# Tuning a nanobody against a TIM barrel protein

A tryptophan, its broad indole ring set on a helix, is the most distinctive residue of this site on a xylose isomerase-like TIM barrel domain-containing protein from Burkholderiales. The binder is a nanobody, numbered sequentially along its chain, with binding loops CDR1 to CDR3. Every structure and binding verdict here is computed, not measured.

Target: MSHKTPWKIGWCGPIDRAADMQAAGLDYIEVQLVPLGLEDDAAFAQAKAQVRELPLPALAMSYLFPHDFRLVGTQVDERRIRSYFDRVVEILALAKARTVVLGSGWTRNVPEGGSRARTEAQFLEALSWCADALKGGGTTLVIEPLNRKESNFINSVTEGVALAKKLSRPEVRGLADFYHMHEEDEPLSTLSRNAGWVRHIHLADTGRLNPGTGDYDYPEFMRQLKASGYDGLLSGECGFQGEPMAAMRHSLAFLRSFDL

Starting nanobody: EVQLQASGGGLVQAGGSLRLSCAASRSTYDIIPMGWYRQAPGKQRELVASIHDSGIAYYPDSVKGRFAISRDNAENTVYLQMNSLKPEDTAVYYCNTIDSGFDQFWGQGTQVTVSS

Here is the predicted structure of the unmutated complex.
Amino acid sequence: MSHKTPWKIGWCGPIDRAADMQAAGLDYIEVQLVPLGLEDDAAFAQAKAQVRELPLPALAMSYLFPHDFRLVGTQVDERRIRSYFDRVVEILALAKARTVVLGSGWTRNVPEGGSRARTEAQFLEALSWCADALKGGGTTLVIEPLNRKESNFINSVTEGVALAKKLSRPEVRGLADFYHMHEEDEPLSTLSRNAGWVRHIHLADTGRLNPGTGDYDYPEFMRQLKASGYDGLLSGECGFQGEPMAAMRHSLAFLRSFDL
Amino acid sequence: EVQLQASGGGLVQAGGSLRLSCAASRSTYDIIPMGWYRQAPGKQRELVASIHDSGIAYYPDSVKGRFAISRDNAENTVYLQMNSLKPEDTAVYYCNTIDSGFDQFWGQGTQVTVSS
């Protein structure tokens, strides 16, 4: 008898792709939040109904903040951020989501003429507002590092974990995204060096296409992930080589091959 | 489906300037990165400039300091200001975007020809 790694494998996308993800055999959907339009009362009510009727679990959510939100700089609107995130927490609770991803690079870039120290202080304060709202709910906010082509703040797993450690709140942890690690030439050993602090994984392959279509070092990535003791979620966050359902099935079989 | 309409190409003397624009049709999903690629005869298509919804722009060394990308998010339009043009900038220029559903879209291309 072999024990499989207890990883659940899902895909990031719009909520209306849930049926296709179920048909492809994925364990869960990672729902994108911004398209749900949660600041509008009618859209918020609709989003709650959609989550209740999902054909597979929404164990993770991403695309967290609208494009006009800022967590740092001179245009931080604390009241709006907290009000919006309270609605996000209602959606997370309905879904029994395990993680919510904070990428949203537009919210956290070091402003022109600003300091990295002040940006960090503002970011940590905004994280504390989110941690307060998440308290007791069972969802962990995970800080997604982004490559430098997309954002100038938090460009490595190590940096995201360092911020989570500095905040010192149980509701906040790090995330590793294979695409961003690859683009930053970040060592895959970063995964085992940050064991216990990485609570979500995003996956891609060459050209940011689906796993198994390129030359990313999946054998080493999976070895490092196993060495870290990671037992959480693995989400595709990428485009597709060919037809999307066939691509998701191909990637699922590919990723499962490392469990056995 | 997103459709991309590119314009602004043409013939210019070395040292001159051109401004390309590319408008994306309305989409159910948000437009995240927008960018410009070029392909010269006999060469692979290469990234020239990109700008993400985070506001970060990127340029390879071959154009850095000469080209400037900008976007108008309200109009889903990206612009490429090309200054100090060289004959080696001669190519078909393509705009590109990826939406929040991870679907990728390309424009038809516009010819830029820089005479020596």

Each step mutates the parent sequence, the best design so far, and is compared with it.

## Step 1

Problem: Do D to H at position 30 and Y to I at position 58 make a stronger or weaker candidate?

Solution: Weaker, the prediction says, with no reliable pose. In the parent, CDR1's D30 hydrogen-bonds to target Y63 and CDR2's Y58 rests against target K149. Losing either could be responsible.

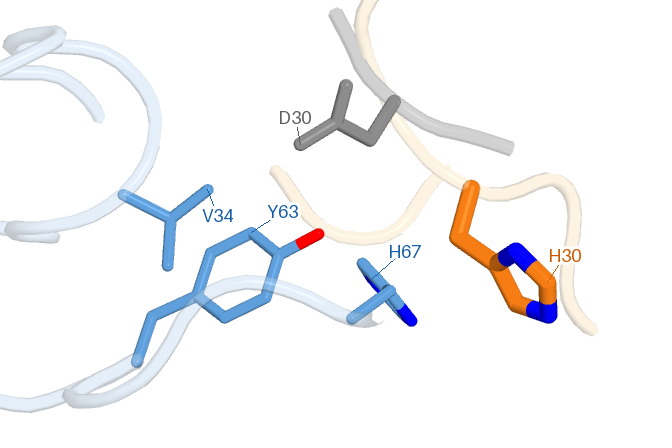
D to H at position 30 near target Y63 and H67, with the old side chain gray, the new orange and the target blue. Only one of the repeated predictions is pictured each time, with dashes for its possible hydrogen bonds; a bond that most other predictions lack is treated as absent in the text.

## Step 2

Problem: Characterise the outcome of Y to N at position 58 with S to Y at position 100.

Solution: Improved predicted binding, and both mutations carry forward. N58 adds a hydrogen bond to the target's K149 backbone. In CDR3, Y100 keeps serine's backbone bond to target Q32 and contact with Y63, and now also packs against Q32. Either mutation may help.

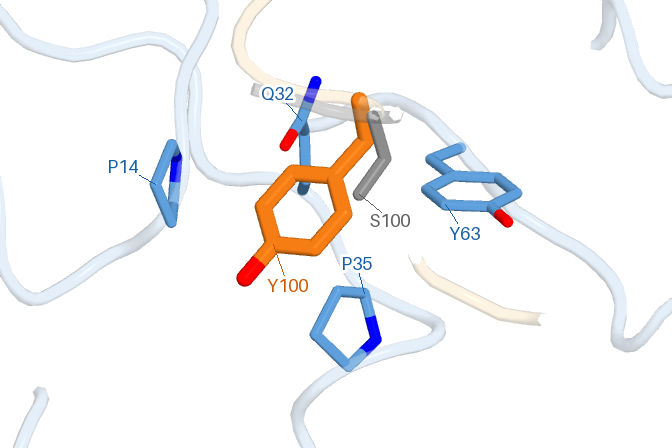
S to Y at position 100 near target Q32 and Y63.

## Step 3

Problem: Is Y to N at position 100 with F to L at position 102 an upgrade or a downgrade?

Solution: A large predicted downgrade, with no dependable pose. Two CDR3 rings vanish together: Y100, and F102, which lies against target R208, E237, C238 and G239. Smaller side chains may cover too little surface.

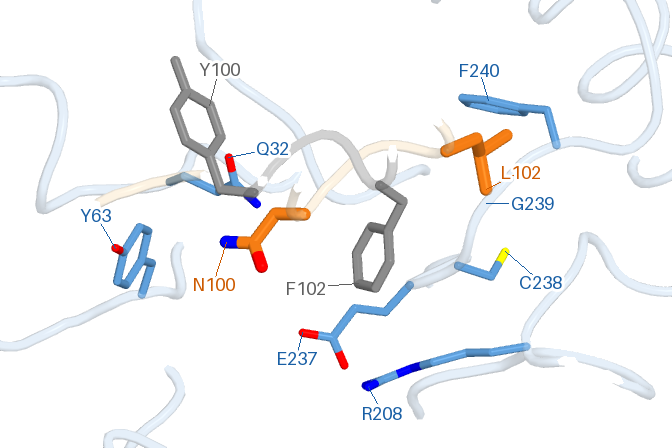
Y to N at position 100 and F to L at position 102, overlaid on the parent's pose near target Y63 and C238.

## Step 4

Problem: Does I to L at position 32 strengthen or weaken the candidate?

Solution: Neither; predicted binding seems equivalent, and the parent stays. Neither isomer holds a steady target contact from this CDR1 position, though binder H52 loses a hydrogen bond to target E150.

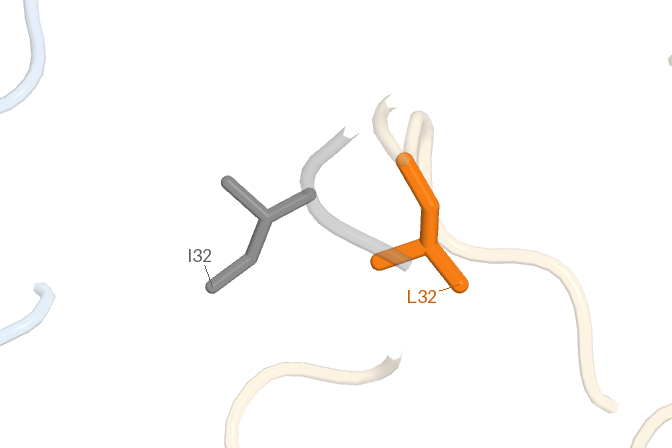
I to L at position 32, with no target residue close enough to draw.

## Step 5

Problem: What follows from D to V at position 53 with F to M at position 102?

Solution: Severely impaired predicted binding, and an uncertain pose. CDR2's D53 hydrogen-bonds to target H67 and touches W106. Valine cannot make that bond, and methionine lacks F102's flat ring, so both are suspects.

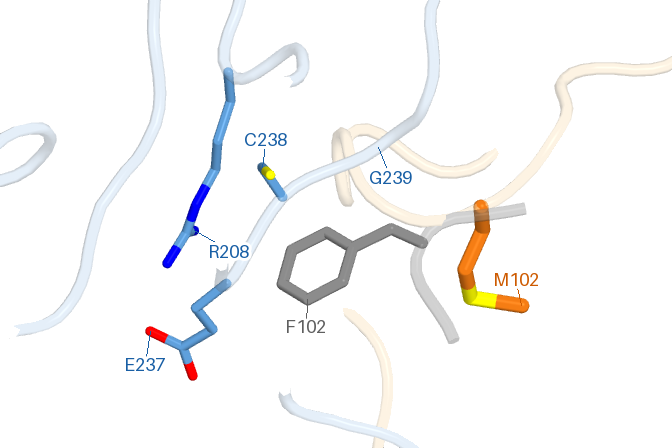
F to M at position 102, overlaid on the parent's pose near target R208 and C238.

## Step 6

Problem: Is S to R at position 54 an upgrade or a downgrade?

Solution: A steep predicted downgrade, without a trustworthy pose. CDR2's S54 nestles against target W106 and hydrogen-bonds to the E150 backbone. Arginine is probably too long for that spot.

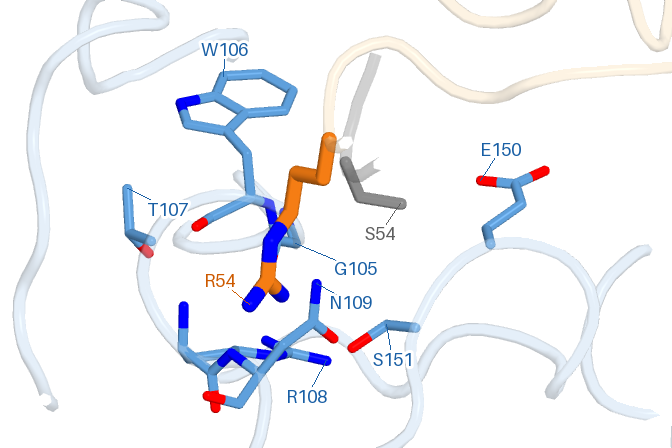
S to R at position 54, overlaid on the parent's pose near target W106 and E150.

## Step 7

Problem: Would P to V at position 33 give a stronger or weaker candidate?

Solution: Stronger, by prediction, so V33 is kept. Neither residue steadily touches the target from CDR1, and binder H52 and F102 even lose some contacts, so the contacts do not explain the gain.

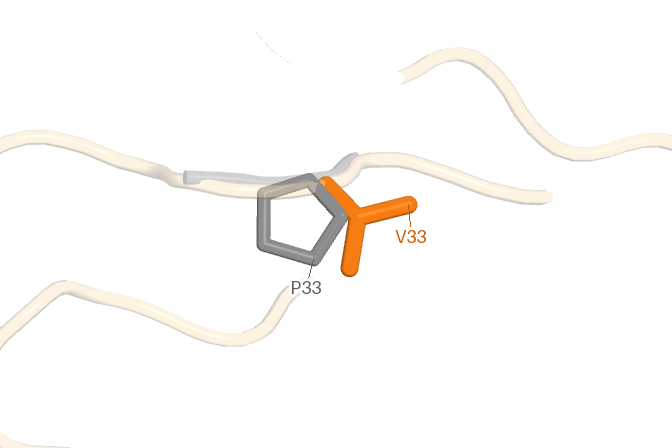
P to V at position 33, with no target residue within drawing range.

## Step 8

Problem: Characterise the effect of D to F at position 53.

Solution: Greatly impaired predicted binding, with no settled pose. Phenylalanine adds bulk beside target W106 and cannot hydrogen-bond to H67. This lone mutation suggests that aspartate's particular size and polarity matter.

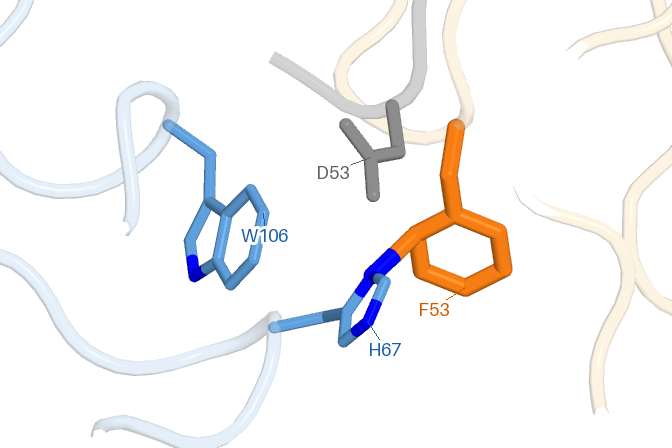
D to F at position 53 beside target H67 and W106.

## Step 9

Problem: Is N to V at position 58 with Y to L at position 100 an upgrade or a downgrade?

Solution: Neither; a predicted sideways move, so the parent stands. V58 loses the bond to target K149 but touches K149 and E150. L100 keeps the backbone bond to target Q32 and packs against Q32, P35 and Y63. The pose shifts and binder D30 loses its bond to Y63, so gains and losses may cancel.

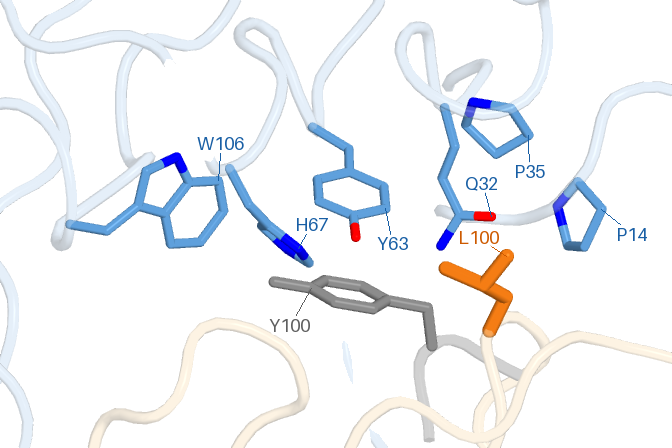
Y to L at position 100 near target Q32, P35 and Y63.

## Step 10

Problem: Do D to S at position 53 and S to P at position 54 strengthen or weaken the candidate?

Solution: Much weaker, the prediction suggests, and the pose is unresolved. Serine may fall short of target H67, while proline constrains the loop and removes the hydroxyl near target E150.

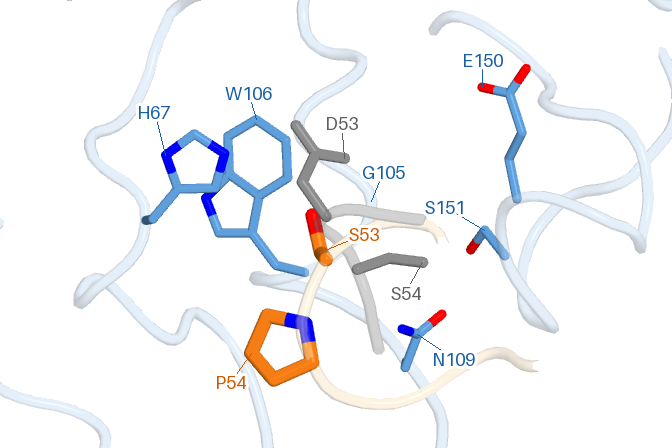
D to S at position 53 and S to P at position 54, overlaid on the parent's pose near target H67 and W106.

## Step 11

Problem: What comes of Y to R at position 100 with F to M at position 102?

Solution: Heavily impaired predicted binding, without a reliable pose. Flexible chains replace the rings against target Y63 and against E237 and C238, perhaps fitting less snugly. Their separate effects are unknown.

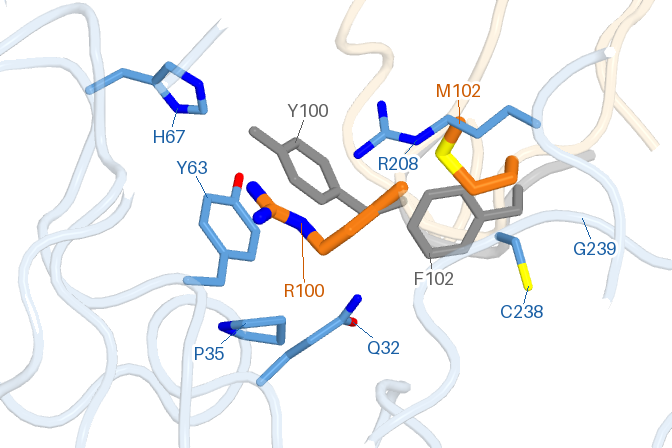
Y to R at position 100 and F to M at position 102, overlaid on the parent's pose near target Y63 and C238.

## Step 12

Problem: Is I to R at position 98 with G to L at position 101 an upgrade or a downgrade?

Solution: A predicted upgrade, and both CDR3 mutations are kept. Where I98 has no steady contact, the longer R98 hydrogen-bonds to the target's G207 backbone. L101 trades glycine's backbone bond to target R17 for nonpolar contact with P14. Together these seem to outweigh the lost salt bridge between binder D103 and R17.

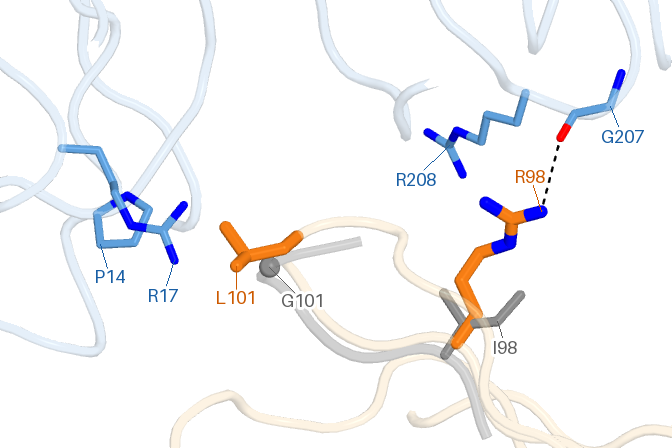
I to R at position 98 and G to L at position 101 near target G207 and P14.

## Step 13

Problem: Do H to N at position 52 and N to T at position 58 make a stronger or weaker candidate?

Solution: Far weaker, by prediction, with no convincing pose. CDR2 gives up H52's ring against target E150 and N58's bond to K149. Since step 9 tolerates losing that bond, position 52 is the likelier, though unproven, cause.

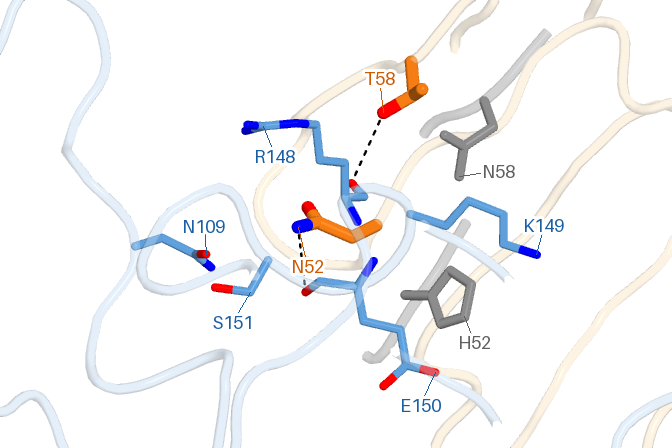
H to N at position 52 and N to T at position 58 near target K149 and E150.

## Step 14

Problem: Characterise the outcome of F to I at position 102.

Solution: Sharply impaired predicted binding, and no dependable pose. Isoleucine is hydrophobic too, so the patch at target R208, E237 and C238 apparently needs phenylalanine's size or flat shape.

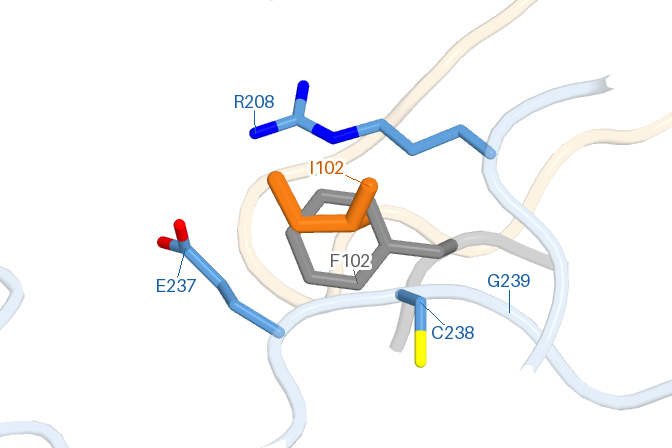
F to I at position 102 near target R208, E237 and C238.

## Step 15

Problem: Is Y to S at position 29 with S to F at position 54 an upgrade or a downgrade?

Solution: A major predicted downgrade, leaving the pose uncertain. CDR1's Y29 touches target P14 and hydrogen-bonds to R17, probably beyond serine's reach. Phenylalanine may also crowd target W106.

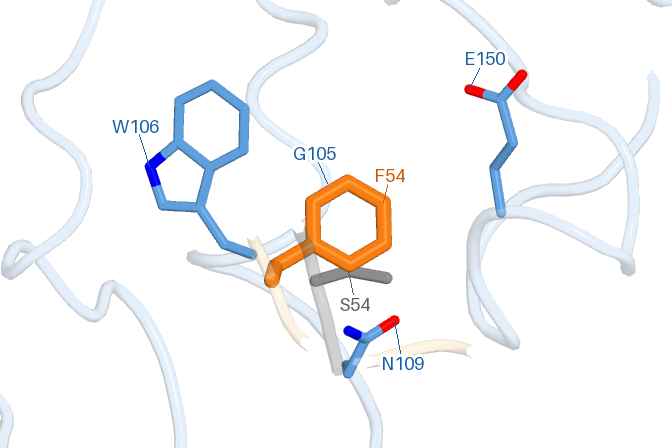
S to F at position 54 near target W106 and E150.

## Step 16

Problem: Do N to Q at position 58 and F to D at position 102 strengthen or weaken the candidate?

Solution: Much weaker, the prediction says, with no settled pose. Glutamine lengthens the side chain at target K149, while aspartate replaces the ring with a negative charge near target E237. Step 14 suggests that losing the ring could suffice.

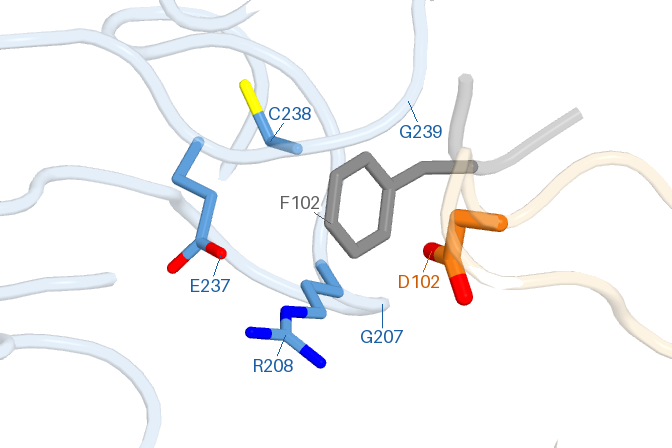
F to D at position 102 near target R208 and E237.

## Step 17

Problem: What follows from A to K at position 57 with N to Y at position 58?

Solution: Improved predicted binding, and both CDR2 mutations are kept. Like alanine, K57 makes no steady target contact. The restored Y58 gives up asparagine's hydrogen bond but still rests on target K149, now joined by framework L47. Binder R98 also gains contact with target R208. Added packing may explain the gain, but neither mutation is isolated.

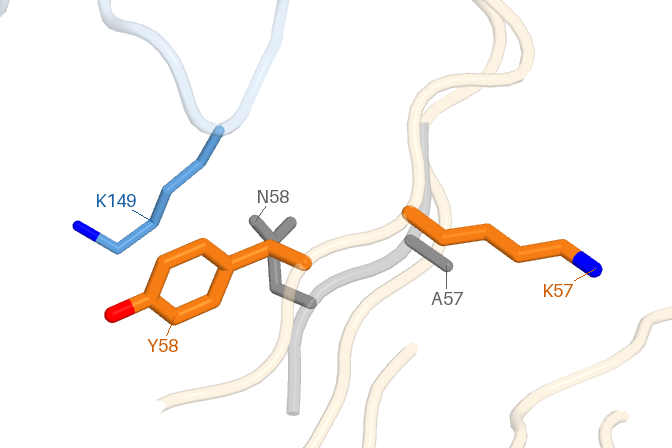
A to K at position 57 and N to Y at position 58 near target K149.

## What the target wants

The best design comes from step 17 and is predicted to bind far better than the start. It carries V33, K57, R98, Y100 and L101.

Final nanobody: EVQLQASGGGLVQAGGSLRLSCAASRSTYDIIVMGWYRQAPGKQRELVASIHDSGIKYYPDSVKGRFAISRDNAENTVYLQMNSLKPEDTAVYYCNTRDYLFDQFWGQGTQVTVSS

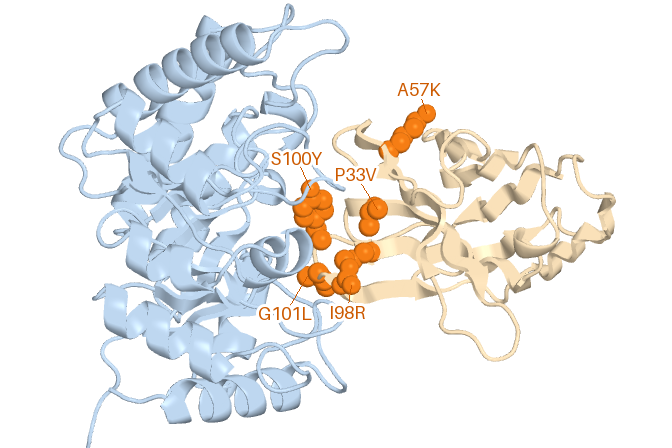
The final complex, with the target pale blue, the binder pale orange and side chains that differ from the start as orange spheres.

The predictions favor small polar CDR2 residues around target W106: D53 bonding to H67, and S54 to the E150 backbone. In CDR3 they favor the F102 ring against target R208, E237 and C238. Single mutations support all three choices.

Paired mutations give less certain support to tyrosine or leucine at 100 against target Y63, R98 reaching G207, L101 on P14 and Y58 on K149. Binder Y29, D30 and H52 retain contacts with target R17, Y63 and E150, respectively. V33 is favored despite making no steady contact.

Above all, the predictions advise against bulky side chains at binder positions 53 and 54, and against giving up the ring at 102.